User: What surface does this nanobody cover on its target, tRNA-specific adenosine deaminase?

Target: MPNTNRTPTPTGAPAPARAPDPVRDRWRAAMRLALDEAGQAVPGGDVPVGAVVLSADGTTVLGVGHNEREATGDPTAHAEVLAIRRAAAKTGQWRLSGCTLVVTLEPCTMCAGAIVLSRVDRVVYGARDEKAGAAGSLWDVVRDRRLNHRPEVIEGVLAEECAALLTDFFRGR

Starting binder: EVQLVESGGGLVQAGGSLRLSCVASGITGGLDSMAWYRQPPGNERDWVATIVEEYTFYADSVKGRFTVSRDNAKNTLYLQMNSLEPEDTATYYCWDSTRKIWGQGTLVTVSS

In silico complex, binder last:
Amino acid sequence: MPNTNRTPTPTGAPAPARAPDPVRDRWRAAMRLALDEAGQAVPGGDVPVGAVVLSADGTTVLGVGHNEREATGDPTAHAEVLAIRRAAAKTGQWRLSGCTLVVTLEPCTMCAGAIVLSRVDRVVYGARDEKAGAAGSLWDVVRDRRLNHRPEVIEGVLAEECAALLTDFFRGR
Amino acid sequence: EVQLVESGGGLVQAGGSLRLSCVASGITGGLDSMAWYRQPPGNERDWVATIVEEYTFYADSVKGRFTVSRDNAKNTLYLQMNSLEPEDTATYYCWDSTRKIWGQGTLVTVSS
């Protein structure tokens, strides 16, 4: 059935400017941690993607990771997978309920699957990945309704800085 | 030239406390994104705590025992370390993530 619930007629007030959002401000600060982690991939020749897993209150880092495919020869060693594995090991359980994954680049299909299976409540990402992104760009595996878990997705946090790190890396190759 | 110098390390018994300082010189623009790392003897450097603006983040192993803080008037980063354990023995480094520079380190030894 069509949705007839329309926005009420404006009363003459202008649309408010973007209000401060303490939750998104926290994700901006947390993305800085992920960016620092991403930089650690560069000496090993890995694409600079970084990820952190935060506890439910957003103050404890349970796991960190950066791309290590070149460094370790492991084709699954993406920042997201490593951060999730390390957080699960830290907490002693596989289910990361209440946690937030913060990653500098939109998750690929592999990492989107890991994210859903980890049961994190939220994924926050920086730059979009038009070539391989599975959280809204090419696919939306993270929010596929056929799956048993559907995290909240917050995109575009420090997107320009996250993208610049990748651009600088590929320009330097 | 910007330099970071840590101080406050030393020998302390388990259960004790220390406060580390990291003084930045040659700075224009403040210490907005700063971190503490530590390197246990014979091991890799591990992240400990980070402060970004007013937000603080901690490794699980130190949460509740360590507190990172900053005094912008003194261009100084602090790490208050309480309830120290022998596993906290390490050289502690400060890191400025904006400027990508490390301090020289200060040794903390916790005896049992």

Advisor: It covers a helix near the N-terminus and a neighbouring strand and loop. Every structure and outcome here is computed, not measured. Numbering is sequential along each chain, not by an antibody scheme.

User: Binder Tyr55, in CDR2, rests against target Asp25, Arg26 and Ala29, while binder Thr56 grazes target Thr59. Do you think Tyr55Ile with Thr56Ala pushes affinity up or down?

Advisor: Far up, by prediction, making this the running best. The pose shifts, but both positions keep their partners. A compact side chain may fit the helix better, though neither change can be credited alone.

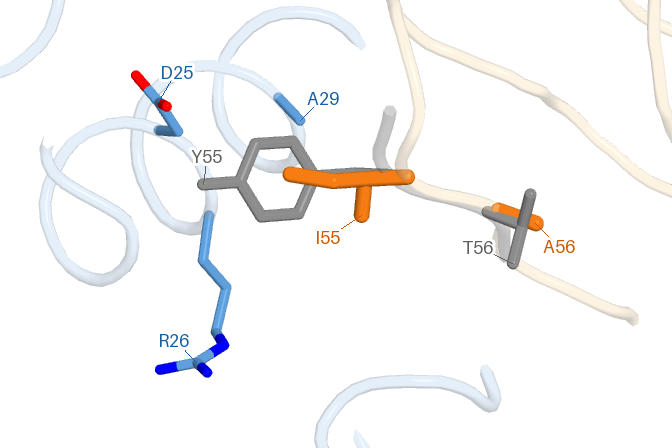
Tyr55Ile and Thr56Ala beside target Asp25, Arg26 and Ala29, with old side chains gray, new ones orange and target residues blue. Dashes in these pictures mark polar contacts in a single prediction; the discussion ignores those that don't recur across predictions.

User: Binder Ile55 holds that helix patch, and Phe57 touches target Ala29, Ala30, Leu33 and Leu54. In which direction do Ile55Leu and Phe57Tyr together push binding?

Advisor: Steeply downward, the model predicts, with no reliable placement. Altered branching or a hydroxyl in a nonpolar patch could be responsible.

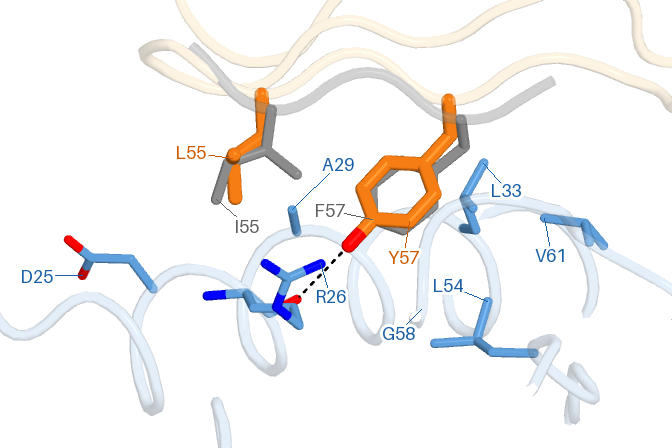
Ile55Leu and Phe57Tyr with target Asp25, Arg26, Ala29, Leu33 and Leu54.

User: Binder Ser97, in CDR3, hydrogen-bonds to target Asp36. Is Ser97Tyr likely to gain or lose affinity?

Advisor: It is predicted to lose a great deal, and the docking becomes uncertain. Tyrosine's hydroxyl probably reaches too far to replace serine's.

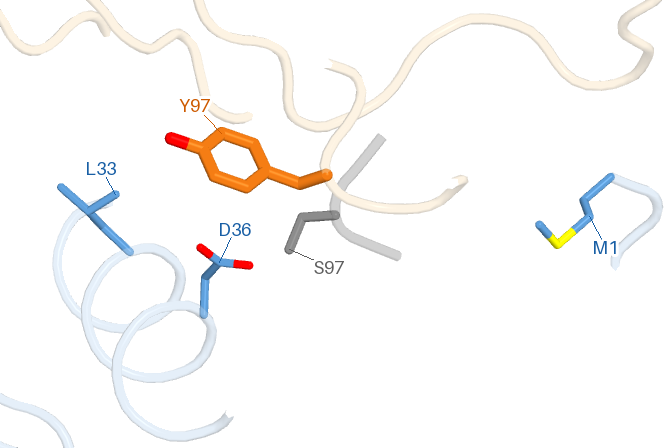
Ser97Tyr with target Leu33 and Asp36.

User: Binder Asp32, in CDR1, has no steady target contact, and Tyr58 makes backbone hydrogen bonds with target Thr59 and Val61. Would Asp32Leu with Tyr58Phe bind weaker or stronger than the running best?

Advisor: Weaker, by prediction. The pose moves, Phe58 keeps the backbone bonds, Leu32 finds no steady partner, and binder Phe57 picks up target Val61. These contacts don't explain the loss.

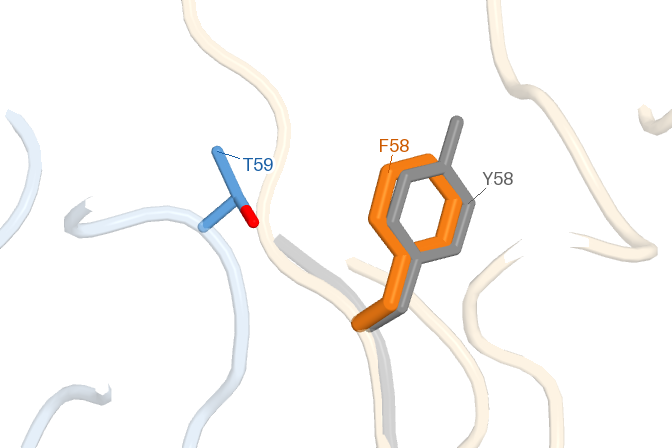
Tyr58Phe with target Thr59.

User: How does Asp32Met, alone at that noncontacting binder position, alter the interaction?

Advisor: The modelled interaction is greatly diminished, with no dependable pose. The aspartate may help shape the binder's own loop.

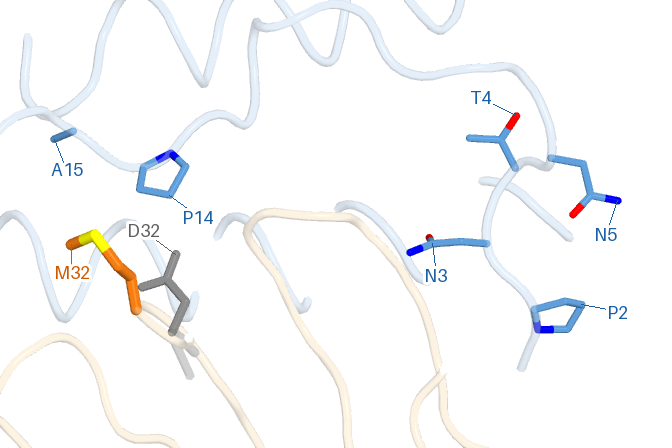
Asp32Met with target Pro2, Asn3, Thr4 and Asn5.

User: What is your view of Ser97Trp, replacing the binder serine bonded to target Asp36: affinity up or down?

Advisor: Far down, in the prediction, and the binder's position is unclear. As with tyrosine, a large ring probably cannot fit there.

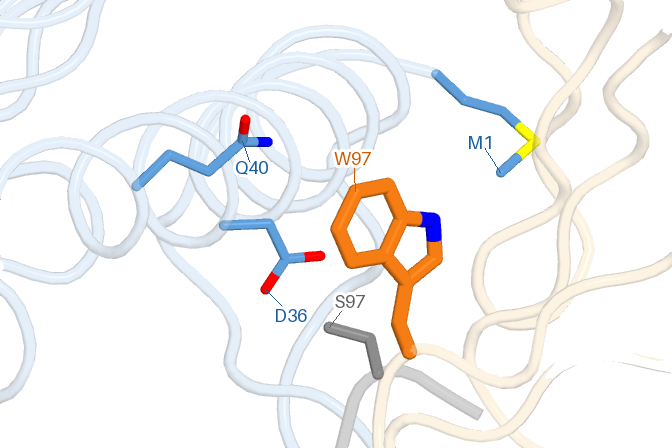
Ser97Trp with target Asp36 and Gln40.

User: Binder Ile55 lies against target Asp25, Arg26 and Ala29. Which way does Ile55Arg push binding?

Advisor: Sharply downward, as computed, without a convincing pose. Arginine could in principle pair with Asp25, but it would also bring a long, positive side chain beside Arg26.

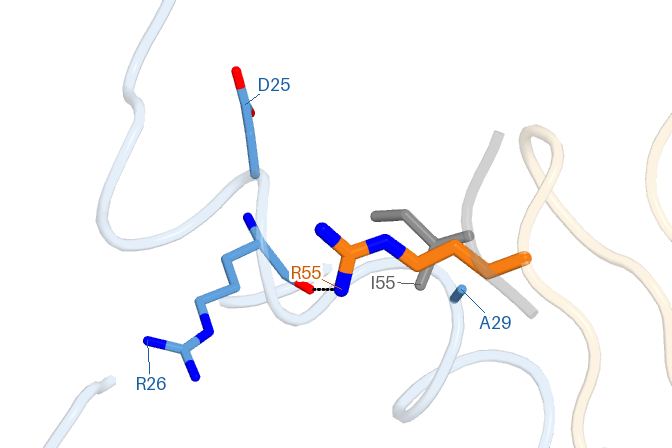
Ile55Arg with target Asp25, Arg26 and Ala29.

User: Binder Asp32 still has no lasting partner on the target. Should Asp32Ser gain or lose affinity?

Advisor: It is expected to lose heavily, and no trustworthy pose emerges. Small and large replacements both fare badly, suggesting an indirect role for aspartate that the contacts don't reveal.

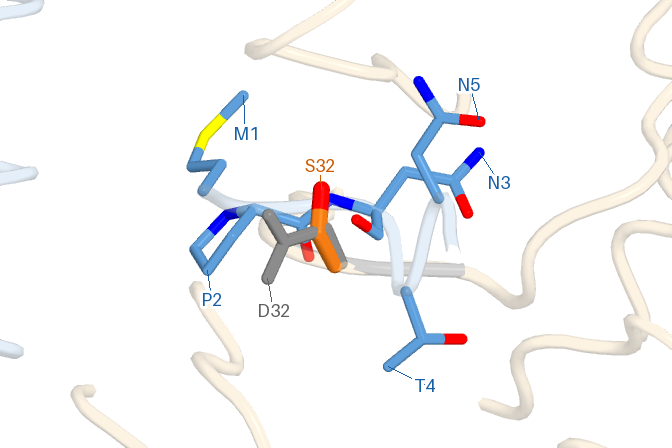
Asp32Ser, laid onto the earlier pose, with target residues Met1 to Asn5.

User: Binder Phe57 sits on target Ala29, Ala30, Leu33 and Leu54. Would Phe57Leu bind weaker or stronger?

Advisor: Stronger, the prediction says, and it becomes the running best. Leu57 trades target Leu33 for Thr59 as the pose shifts, and binder Thr50 loosens from Leu33. Binder Ser33 now meets target Arg32, binder Glu53 forms a salt bridge with target Arg28, and binder Trp95 hydrogen-bonds to target Asp36. The smaller nonpolar side chain may let the binder settle along the helix.

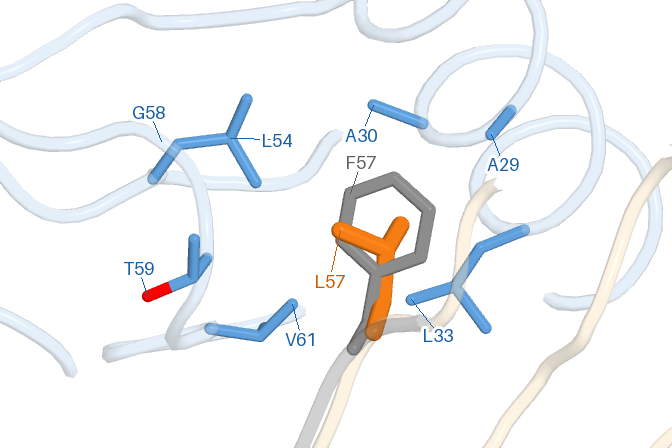
Phe57Leu with target Ala29, Ala30, Leu33, Leu54 and Thr59.

User: Binder Thr50, in CDR2, now only brushes target Leu33. What does Thr50Tyr do to the interaction?

Advisor: It greatly diminishes the predicted interaction. Tyr50 reaches target Arg32 and Leu33 and hydrogen-bonds to Asp36, but binder Ser33 and Ser97 stop packing on Arg32, as does binder Trp95 on Asp36. The ring seems to win its contacts by displacing its neighbours.

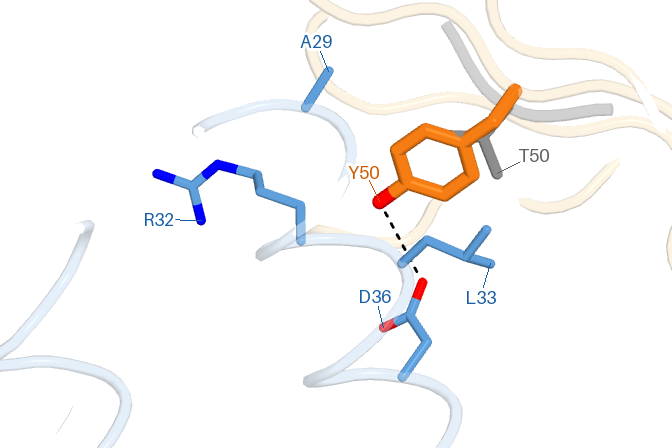
Thr50Tyr with target Ala29, Arg32, Leu33 and Asp36.

User: Binder Ile55 still touches target Asp25, Arg26 and Ala29. Would you say Ile55Phe moves affinity up or down?

Advisor: Down, as modelled. Phe55 keeps those partners and adds target Thr59, while binder Leu57 gains target Val61. Binder Glu53 now packs on target Asp25, their charges no longer close, but loses its bridge to target Arg28. That loss may outweigh the added packing.

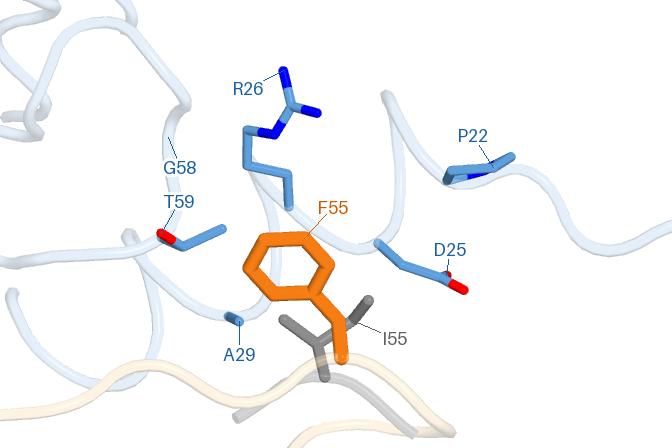
Ile55Phe with target Asp25, Arg26, Ala29 and Thr59.

User: Binder Val52 packs against target Ala29 and Arg32, beside Ile55's helix patch. In which direction does Val52Thr with Ile55Phe push binding?

Advisor: Far downward, by prediction. Thr52 retains only Ala29, and Phe55 only Arg26. Binder Glu53 loses its salt bridge, and binder Glu54 approaches the like-charged target Asp25. Since Ile55Phe alone costs less, a polar group at 52 probably adds harm.

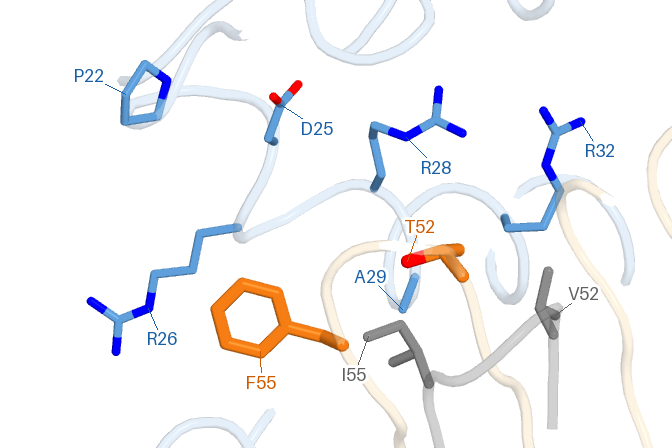
Val52Thr and Ile55Phe with target Asp25, Arg26, Arg28, Ala29 and Arg32.

User: Binder Ser33, in CDR1, touches and hydrogen-bonds to target Arg32. Is Ser33Asp likely to gain or lose affinity?

Advisor: A large loss is predicted. Despite its complementary charge, Asp33 holds no steady contact. The pose shifts, separating binder Glu53 from target Arg28 and Asp25, and binder Ile55 from Asp25. The site may need a small, neutral residue.

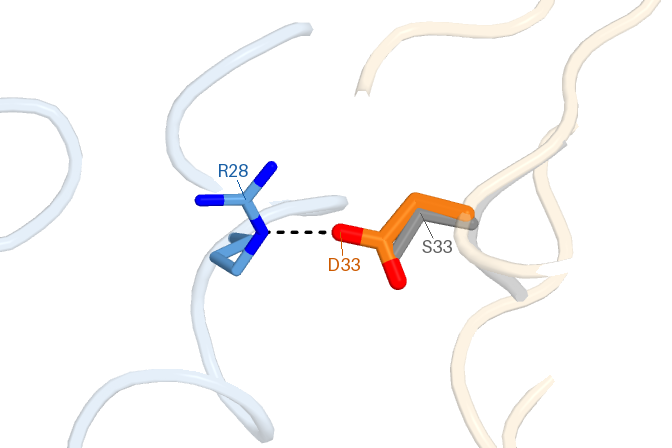
Ser33Asp with target Arg28, the old binder laid onto the new pose.

User: Binder Ser97 now leans on target Arg32 as well as bonding to Asp36. Would Ser97Thr bind weaker or stronger than the running best?

Advisor: Weaker, according to the model. Thr97 only skims both residues, and binder Glu53 loses its salt bridge. Even one extra methyl seems to spoil the hydroxyl's placement.

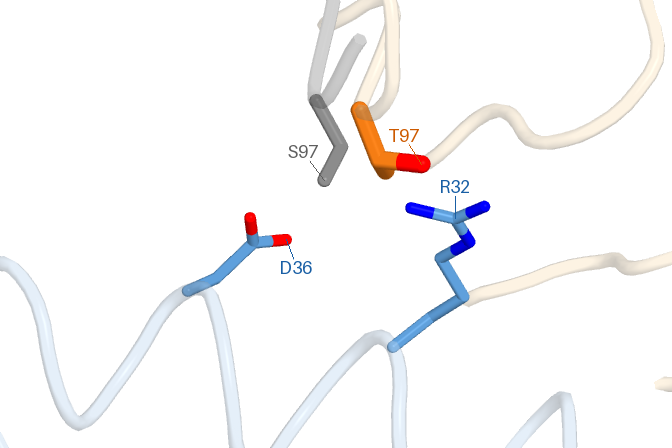
Ser97Thr with target Arg32 and Asp36.

User: How does Ser33Arg, replacing the binder serine bonded to target Arg32, alter the interaction?

Advisor: The computed interaction is much diminished. Binder Arg33 forms a salt bridge with target Glu161 but lies against Arg32 without the hydrogen bond. Repulsion and bulk probably outweigh the new pairing.

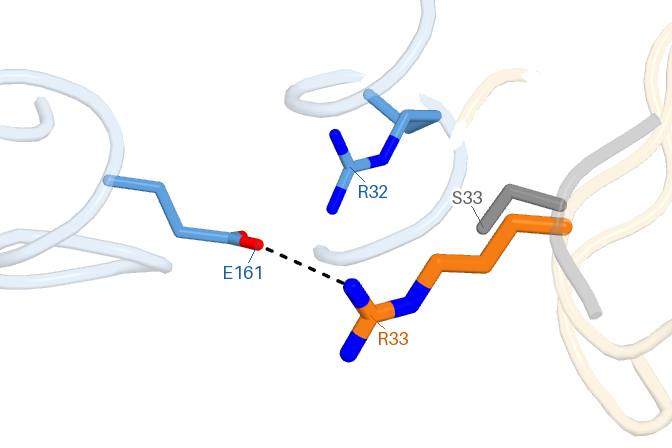
Ser33Arg with target Arg32 and Glu161.

User: Binder Thr98, in CDR3, has no consistent target contact. In your opinion, does Thr98Ile push affinity up or down?

Advisor: Up, by prediction, so it becomes the running best. Ile98 only grazes target Arg32, too little to explain the gain by itself.

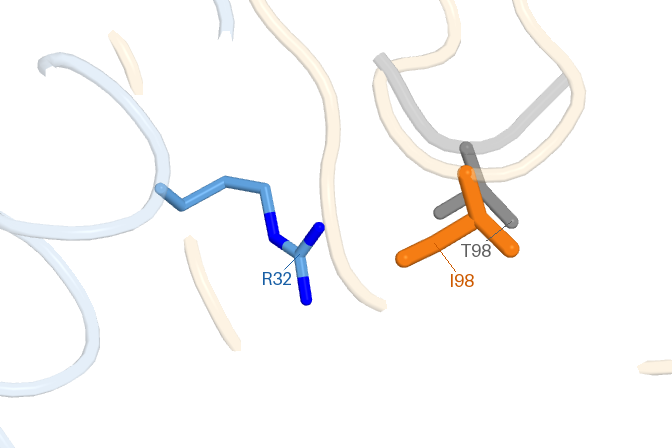
Thr98Ile with target Arg32.

User: Which design comes out best overall?

Advisor: The one carrying Tyr55Ile, Thr56Ala, Phe57Leu and Thr98Ile. It is predicted to bind far better than the start, with a confidently modelled interface in which binder Glu53 pairs with target Arg18 instead of Arg28.

Final binder: EVQLVESGGGLVQAGGSLRLSCVASGITGGLDSMAWYRQPPGNERDWVATIVEEIALYADSVKGRFTVSRDNAKNTLYLQMNSLEPEDTATYYCWDSIRKIWGQGTLVTVSS

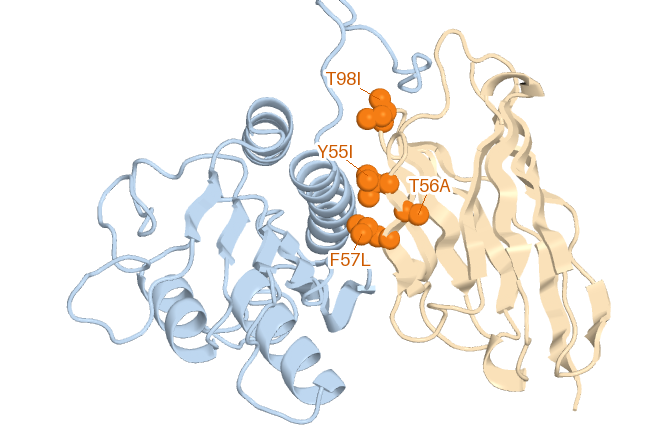
The final complex, with the target pale blue, the binder pale orange and the changed side chains as orange spheres.

User: What does this target want from a binder?

Advisor: The predictions favor compact nonpolar side chains around target Ala29: binder Val52, Ile55 and Leu57. Around target Arg32 and Asp36, they favor small hydroxyl-bearing residues, binder Ser33 and Ser97, with Trp95 also bonding to Asp36. Binder Ile98 helps at the edge, and Asp32 is worth keeping despite having no steady contact.

The models also retain binder Trp47 on target Leu33 and Val61, binder Tyr58's backbone bond to Val61, binder Asp60 against target Thr60 and Lys90, and binder Lys63 bonded to target Thr59, though no step tests these individually.

The predictions disfavor aromatic rings at binder positions 50, 55 and 97, either charge at 33, arginine at 55, even threonine at 97, and probably polarity at 52. A new contact tends not to pay when it displaces established ones.